# Nanobody variants against an anti-sigma factor antagonist

The target was an anti-sigma factor antagonist from the cyanobacterium Acaryochloris. The modelled site lay near the start of its chain and comprised a largely hydrophobic strand, an acidic helical face and adjoining loops.

Target sequence: MSYVVFQPADLIDGISTSELRTEVNDALADGVKTILIDLKDVTFMNSSAIGALVATLKSVRGEGGTLSLCSLSDQVRLIFELTKMDRIFDIYGDCREFMQKNSISAS

Starting nanobody sequence: QLQLVESGGGLVQAGGSLRLSCTASGSARKMGWFRQGPGKEREFVAVIYRYSGGTYYVDSVKGRFTISRDNAKNTLYLQMNSLKSEDTAVYYCAAKGGVADEDYYWGKGTRVTVSS

Modelled complex:
């Protein structure tokens, strides 16, 4: 199974999120169907960044893929709960949990 | 106008290791390796994404090859371990430039021959 784990340094706003969206689109064009975004280095996201991430999720689903998140900090988790984004995204504690629950061998 | 120069190819025995390098003239949003074996079409090997560091490999090299990059030197690496005769190919460095640049840029290739 092909999958990619992205670990962005930040997703503060729409600009920083657009770099991630470009890489996700590149991965979809490369034939990747399963995408995990590891948010361990992301401590804050504004509303425009969250909206861009939702748009990215929709683009991935439109190509027949899946996009999941993991390693949300306490601050980002609170933002997701307040905005109801925890209802939209598949969220895992970390990359290992994602692999286990999706029957992917840990490398 | 991104320019890519590969190095590190050569002759190696099966089971051996080799490290390829590719120096880029500027930064790239993703860089990767493709290869073309005798009588075969060019195939994808591995890619690394600049912003988030994600990597993706073709199944036949997973666990044996490791792609990495040094952003300060604009240099891409491919560590090839446990080499097999079917890994014999010309290896090409490839890259995409900035966000708006959808063109692939290619190096001239470096030859890897794996003997039994």
């Amino acid at each position: 199974m092909s999958y990619v784990v992205f670990q962005p340094a930040d997703l503060i706003d729409g600009i920083s999120t657009s770099e991630l969206r470009t890489e996700v689109n590149d991965a979809l064009a490369d034939g990747v169907k399963t995408i995990l975004i590891d948010l361990k280095d992301v401590t804050f996201m504004n509303s425009s960044a969250i909206g861009a991430l939702v748009a990215t999720l929709k683009s991935v689903r439109g190509e027949g893929g899946t996009l999941s998140l993991c390693s949300l900090s306490d601050q980002v988790r609170l933002i997701f709960e307040l905005t109801k984004m925890d209802r939209i995204f598949d969220i895992y504690g970390d990359c290992r949990e994602f692999m286990q629950k999706n029957s992917i061998s840990a490398s | 106008q991104l320019q890519l120069v590969e190095s590190g190819g050569g002759l190696v025995q099966a089971g051996g290791s080799l490290r390829l390098s590719c120096t880029a003239s500027g930064s790239a949003r993703k860089m990767g390796w493709f290869r073309q074996g005798p009588g075969k079409e060019r195939e994808f090997v591995a890619v690394i994404y600049r912003y988030s560091g994600g990597t993706y490999y073709v199944d036949s090299v997973k666990g044996r090859f490791t792609i990495s990059r040094d952003n300060a030197k604009n240099t891409l690496y491919l560590q090839m371990n446990s080499l097999k005769s079917e890994d014999t190919a010309v290896y090409y460095c490839a890259a995409k430039g900035g966000v708006a640049d959808e063109d692939y840029y290619w190096g001239k290739g470096t030859r890897v021959t794996v003997s039994s």

Residues are numbered sequentially along each chain, without an antibody numbering scheme. All structures and binding effects described here were computed, and none was measured. Each variant carried one replacement in the binder and was compared with the template, meaning the best design up to that point.

## The interface around target Phe6

With arginine in place of Gly54, predicted binding dropped sharply. The glycine had only grazed target Val4, Val5 and Phe6, and the variant could not be reliably positioned. There was probably little room for a long side chain beside this strand.

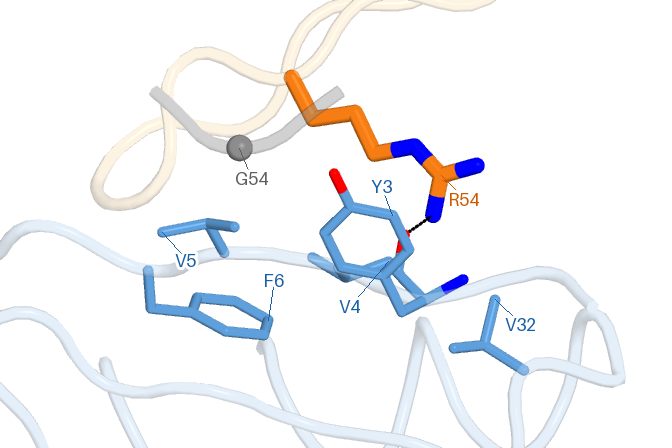
Arginine (orange) in place of binder Gly54 (gray), with target residues including Val4, Val5 and Phe6 in blue. Only one of the repeated predictions is pictured each time, with dashes for its possible hydrogen bonds; the description keeps to bonds found in a majority of the models.

Threonine in place of Ser52 seemed inconsequential for modelled binding. It preserved the hydrogen bonds to target Glu23 and the contact with Phe6, but lost the Pro8 contact and a backbone hydrogen bond to Gln7. The template stayed unchanged.

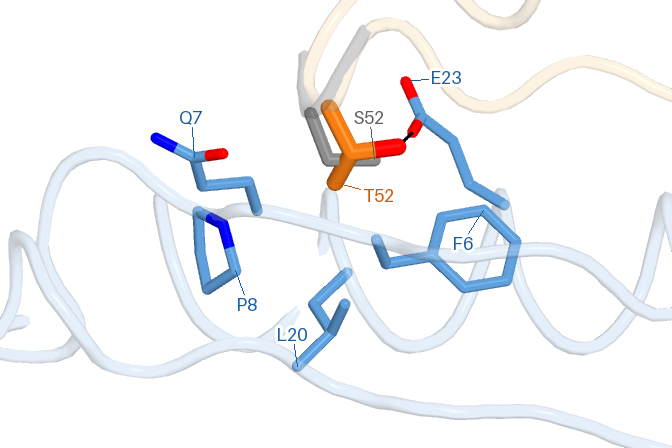
Threonine in place of Ser52, with target Phe6, Gln7, Pro8 and Glu23.

When the binder carried phenylalanine in place of Tyr49, the complex was predicted to form more readily, and this variant became the template. The ring still lay against target Phe6, Glu23, Asp26 and Ala27, but lost its Val4 contact and its hydrogen bond to Asp30. Backbone hydrogen bonds from binder Arg50 to target Glu23 and from binder Ser52 to target Gln7 also disappeared. Burying the tyrosine hydroxyl may have cost more than these interactions returned.

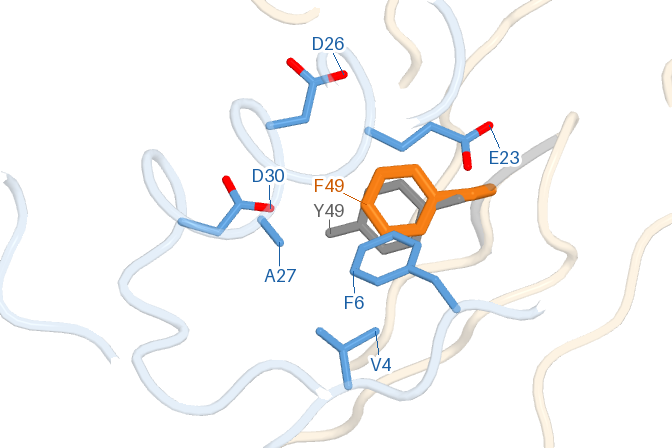
Phenylalanine in place of Tyr49, with target Phe6, Glu23, Asp26, Ala27 and Asp30.

Given threonine in place of Ser52 in this new template, computed binding stayed level, and serine was retained. Threonine, which also has a hydroxyl, kept the hydrogen bonds to target Glu23 and added contacts with Gln7 and Pro8 without evident benefit.

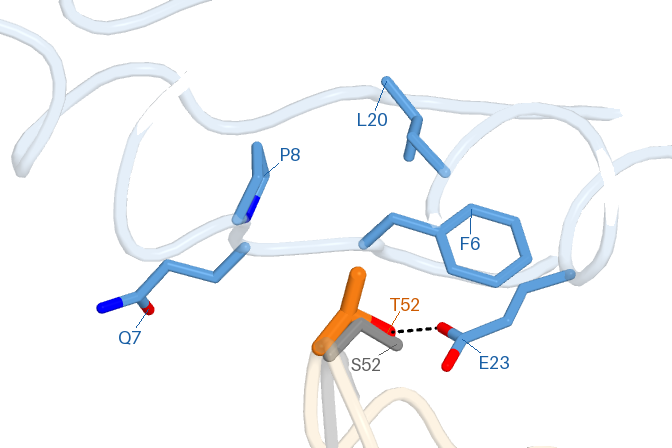
Threonine in place of Ser52, alongside target Phe6, Gln7, Pro8 and Glu23.

## Between the target's strand and helix

Tryptophan in place of Tyr56 appeared unfavorable to predicted binding. The tyrosine had rested against target Ser2, Val4, Ala27, Asp30 and Val32 and formed a hydrogen bond to Asp30. No dependable binding geometry emerged for the variant, possibly because the larger ring fitted poorly.

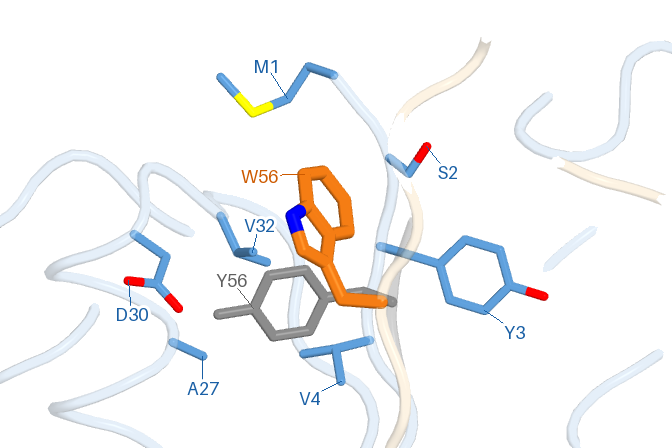
Tryptophan in place of Tyr56, with target Val4, Ala27, Asp30 and Val32.

With asparagine in place of Gly54, the complex was expected to form far less readily. Glycine had lightly touched target Val4 and Val5, whereas the variant's placement was uncertain. Together with the arginine result, this suggested a need for glycine's small size or backbone flexibility.

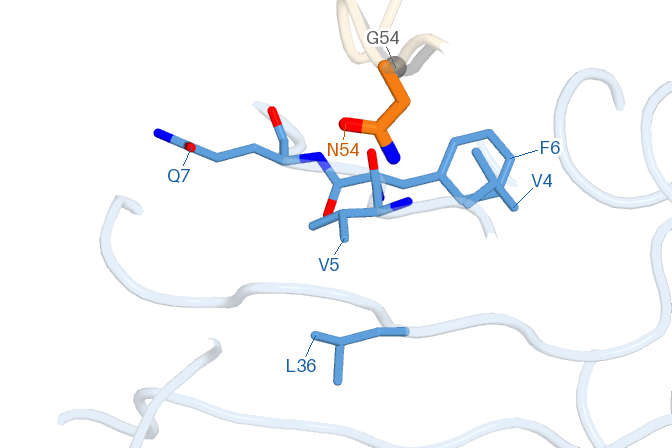
Asparagine in place of Gly54, with the variant laid onto the earlier design's pose near target Val4, Val5 and Phe6.

Modelled binding, given isoleucine in place of Phe49, fell steeply. The phenylalanine had bridged target Phe6 and the helix, and the variant had no well-defined position on the target. A shorter, branched side chain presumably could not fill the space of a flat ring.

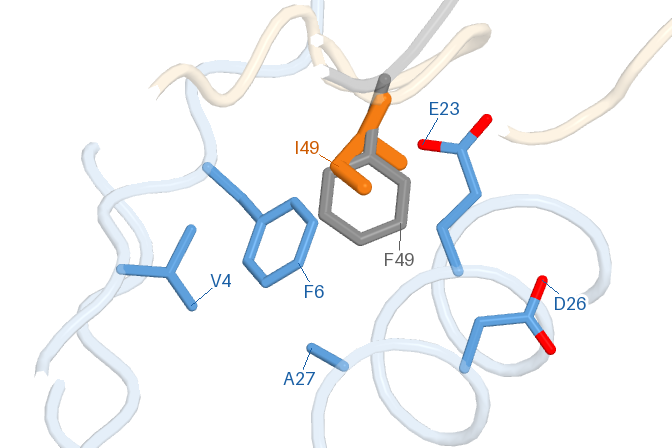
Isoleucine in place of Phe49, with target Phe6, Glu23, Asp26 and Ala27.

Phenylalanine in place of Tyr51 seemed favorable to computed binding and was carried forward. It kept the contacts with target Pro8, Glu19, Leu20 and Glu23 and the backbone hydrogen bond to Glu23, while also reaching Leu11 and Ser16. Without its hydroxyl, the ring may have settled better into this partly hydrophobic patch.

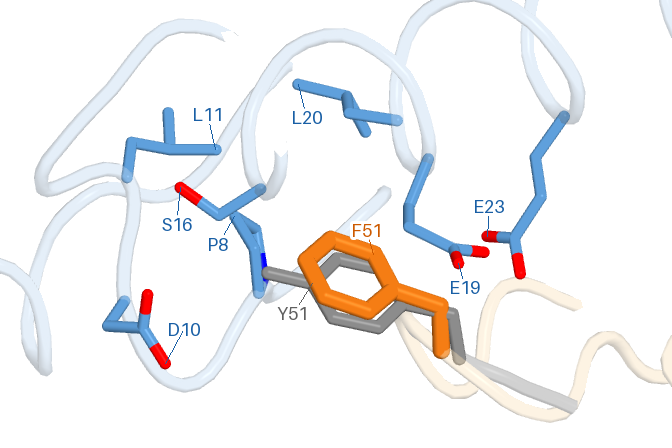
Phenylalanine in place of Tyr51, with target Pro8, Leu11, Ser16 and Leu20.

When the binder had lysine in place of Tyr56, the complex was predicted to form much less readily. Lysine touched only target Val32, giving up Val4, Ala27 and Asp30 along with the hydrogen bond. A positive charge apparently could not substitute for the ring, even near an acidic residue.

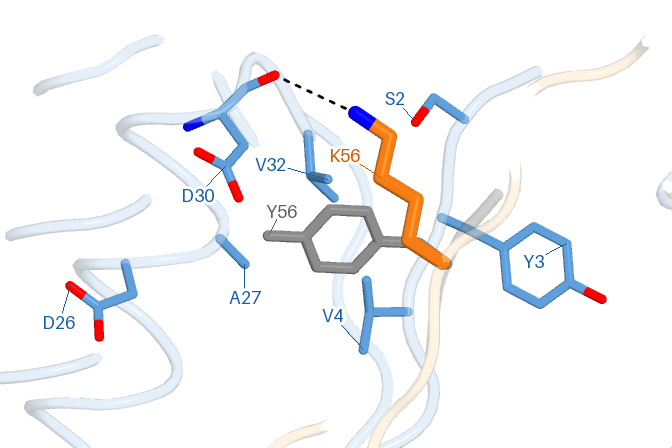
Lysine in place of Tyr56, with target Val4, Ala27, Asp30 and Val32.

## Along the binder's second variable loop

With phenylalanine in place of Arg50, predicted binding dropped. Both residues made only marginal contact with target Glu23. Elsewhere, binder Ser52 gained contact with target Pro8, and binder Tyr56 lost target Ala27. Removing a positive charge near the acidic helix may have mattered, although the direct contacts did not establish this.

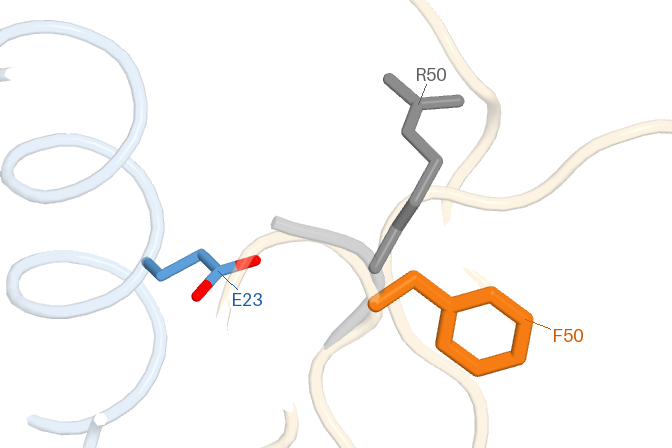
Phenylalanine in place of Arg50, with target Glu23.

Threonine in place of Ser52, now next to binder Phe51, appeared neutral for modelled binding and was not kept. The hydrogen bonds to target Glu23 persisted, and contacts with Gln7 and Pro8 were added. However, binder Glu102 approached the like-charged target Asp26, and binder Tyr56 lost target Ala27.

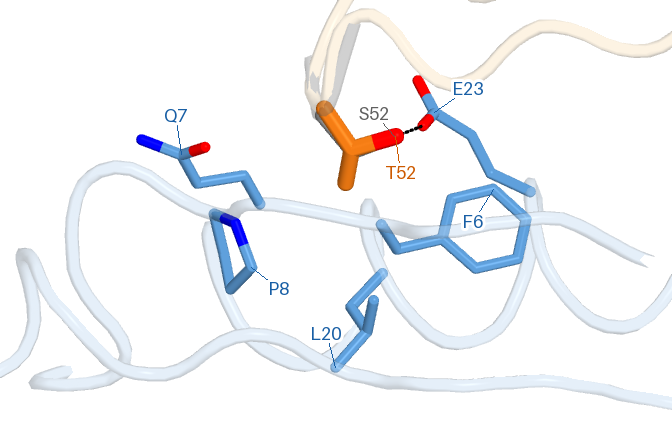
Threonine in place of Ser52, shown with target Phe6, Gln7, Pro8 and Glu23.

When the binder carried alanine in place of Thr55, the complex was predicted to form far more readily, and the variant became the template. Both residues merely brushed target Val4 and Val5. Binder Phe51 lost its packing against target Glu23, and binder Lys96 lost a salt bridge to target Asp26, so the contacts did not explain the gain.

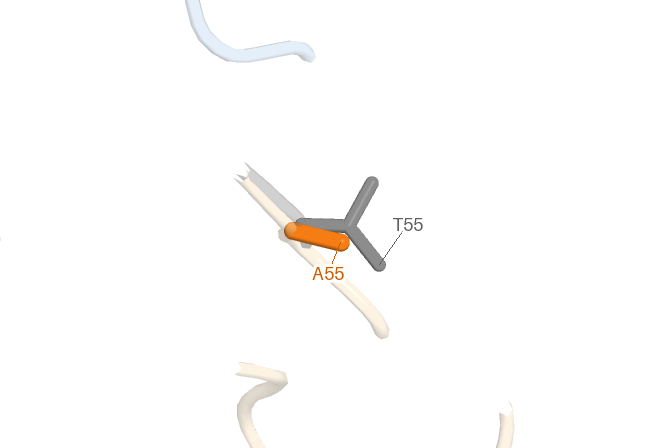
Alanine in place of Thr55, with no target residue close enough to be drawn.

Computed binding, given valine in place of Tyr56, dropped sharply. Valine retained target Val4 and Val32 but lost Ala27 and Asp30, including the hydrogen bond. It was probably too short to reach the helix.

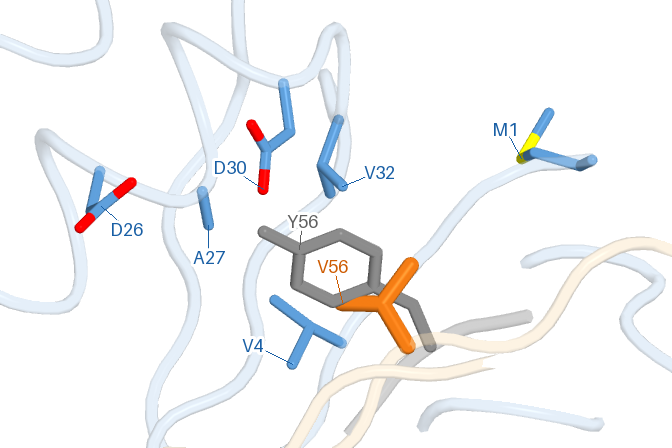
Valine in place of Tyr56, with target Val4, Ala27, Asp30 and Val32.

Phenylalanine in place of Tyr56 seemed unfavorable to predicted binding. It kept all of tyrosine's packing partners and added target Met1, but could not form the hydrogen bond to target Asp30. This implied that the hydroxyl was useful here, unlike those at binder positions 49 and 51.

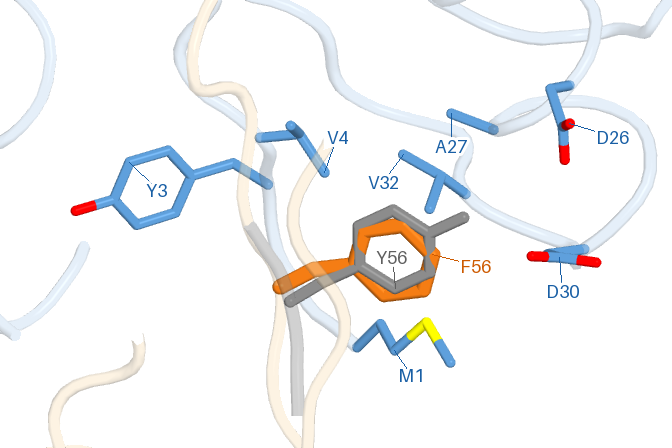
Phenylalanine in place of Tyr56, with target Met1, Val4, Ala27, Asp30 and Val32.

## The acidic face of the target's helix

With histidine in place of Ala100, the complex was expected to form about as readily, and the template stood. Alanine had skimmed target Thr22 and Asp26, while histidine made no persistent target contact, consistent with a peripheral position. Binder Lys62 gained a hydrogen bond to target Ser2.

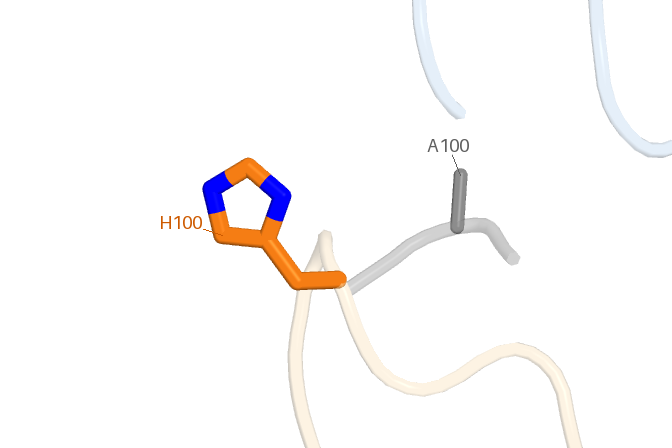
Histidine in place of Ala100, with the old binder laid onto the new pose and no target residue near enough to be drawn.

Given aspartate in place of Ser52, modelled binding fell steeply. Serine had touched target Phe6 and formed hydrogen bonds with Gln7 and Glu23, but the variant yielded no reliable arrangement. Repulsion between the new carboxylate and target Glu23 was a likely cause, since neutral threonine had been tolerated.

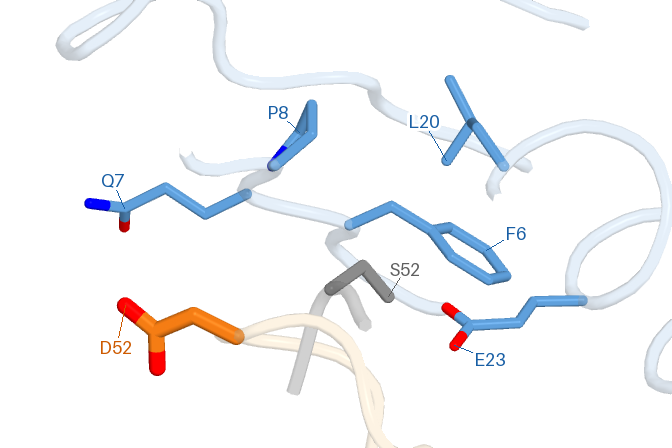
Aspartate in place of Ser52, with the variant laid onto the earlier design's pose near target Phe6, Gln7 and Glu23.

Valine in place of Ala100 appeared inconsequential for computed binding and was not adopted. Like histidine, it lost alanine's faint contacts with target Thr22 and Asp26. A new salt bridge from binder Arg29 to target Glu19 and a hydrogen bond from binder Lys62 to target Ser2 brought no evident advantage.

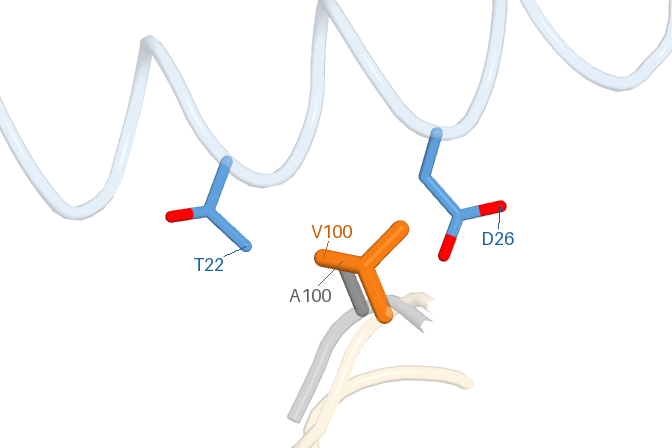
Valine in place of Ala100, with target Thr22 and Asp26.

When the binder had tyrosine in place of Phe49, restoring the starting residue, the complex was predicted to form far less readily. The hydrogen bond to target Asp30 returned, along with some neighboring interactions. However, binder Lys30 lost its salt bridge to target Asp26, and binder Tyr56 lost target Val4 and Ala27. The hydroxyl may have been accommodated at the expense of the surrounding fit.

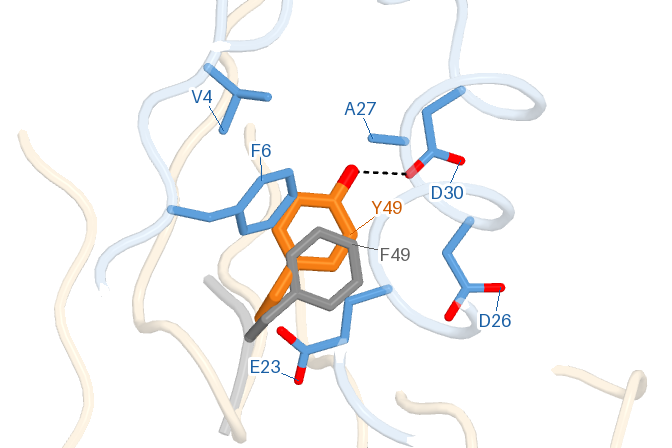
Tyrosine in place of Phe49, with target Val4, Phe6, Asp26, Ala27 and Asp30.

## The interface as a whole

The best design combined phenylalanine in place of Tyr49, phenylalanine in place of Tyr51 and alanine in place of Thr55. Its predicted binding was far better than that of the starting nanobody, and its interface was modelled with confidence.

Final nanobody sequence: QLQLVESGGGLVQAGGSLRLSCTASGSARKMGWFRQGPGKEREFVAVIFRFSGGAYYVDSVKGRFTISRDNAKNTLYLQMNSLKSEDTAVYYCAAKGGVADEDYYWGKGTRVTVSS

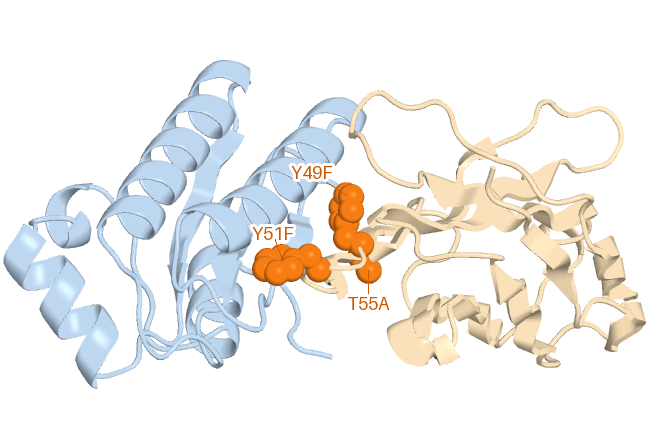
The whole final complex, with the target pale blue, the binder pale orange and the side chains that differ from the start as orange spheres.

The predictions favored an interface carried by aromatic rings at binder positions 49, 51 and 56. Phenylalanine was preferred at 49, between target Phe6 and the helix, and at 51, against target Pro8 and Leu20. Position 56 favored tyrosine, which spanned target Val4, Ala27 and Val32 while forming a hydrogen bond to Asp30. Position 52 suited a small, neutral hydroxyl side chain, serine or threonine, facing target Glu23. Binder Lys30, which was never varied, formed salt bridges with target Asp26 and Asp30.

Around this core, the predictions favored arginine at binder position 50, glycine at 54 and alanine at 55, and were indifferent to the replacements tried at 100. They argued against a ring hydroxyl at 49 or 51, a branched aliphatic residue at 49, a negative charge at 52, added bulk at 54, and the loss of either the ring or the hydroxyl of tyrosine at 56.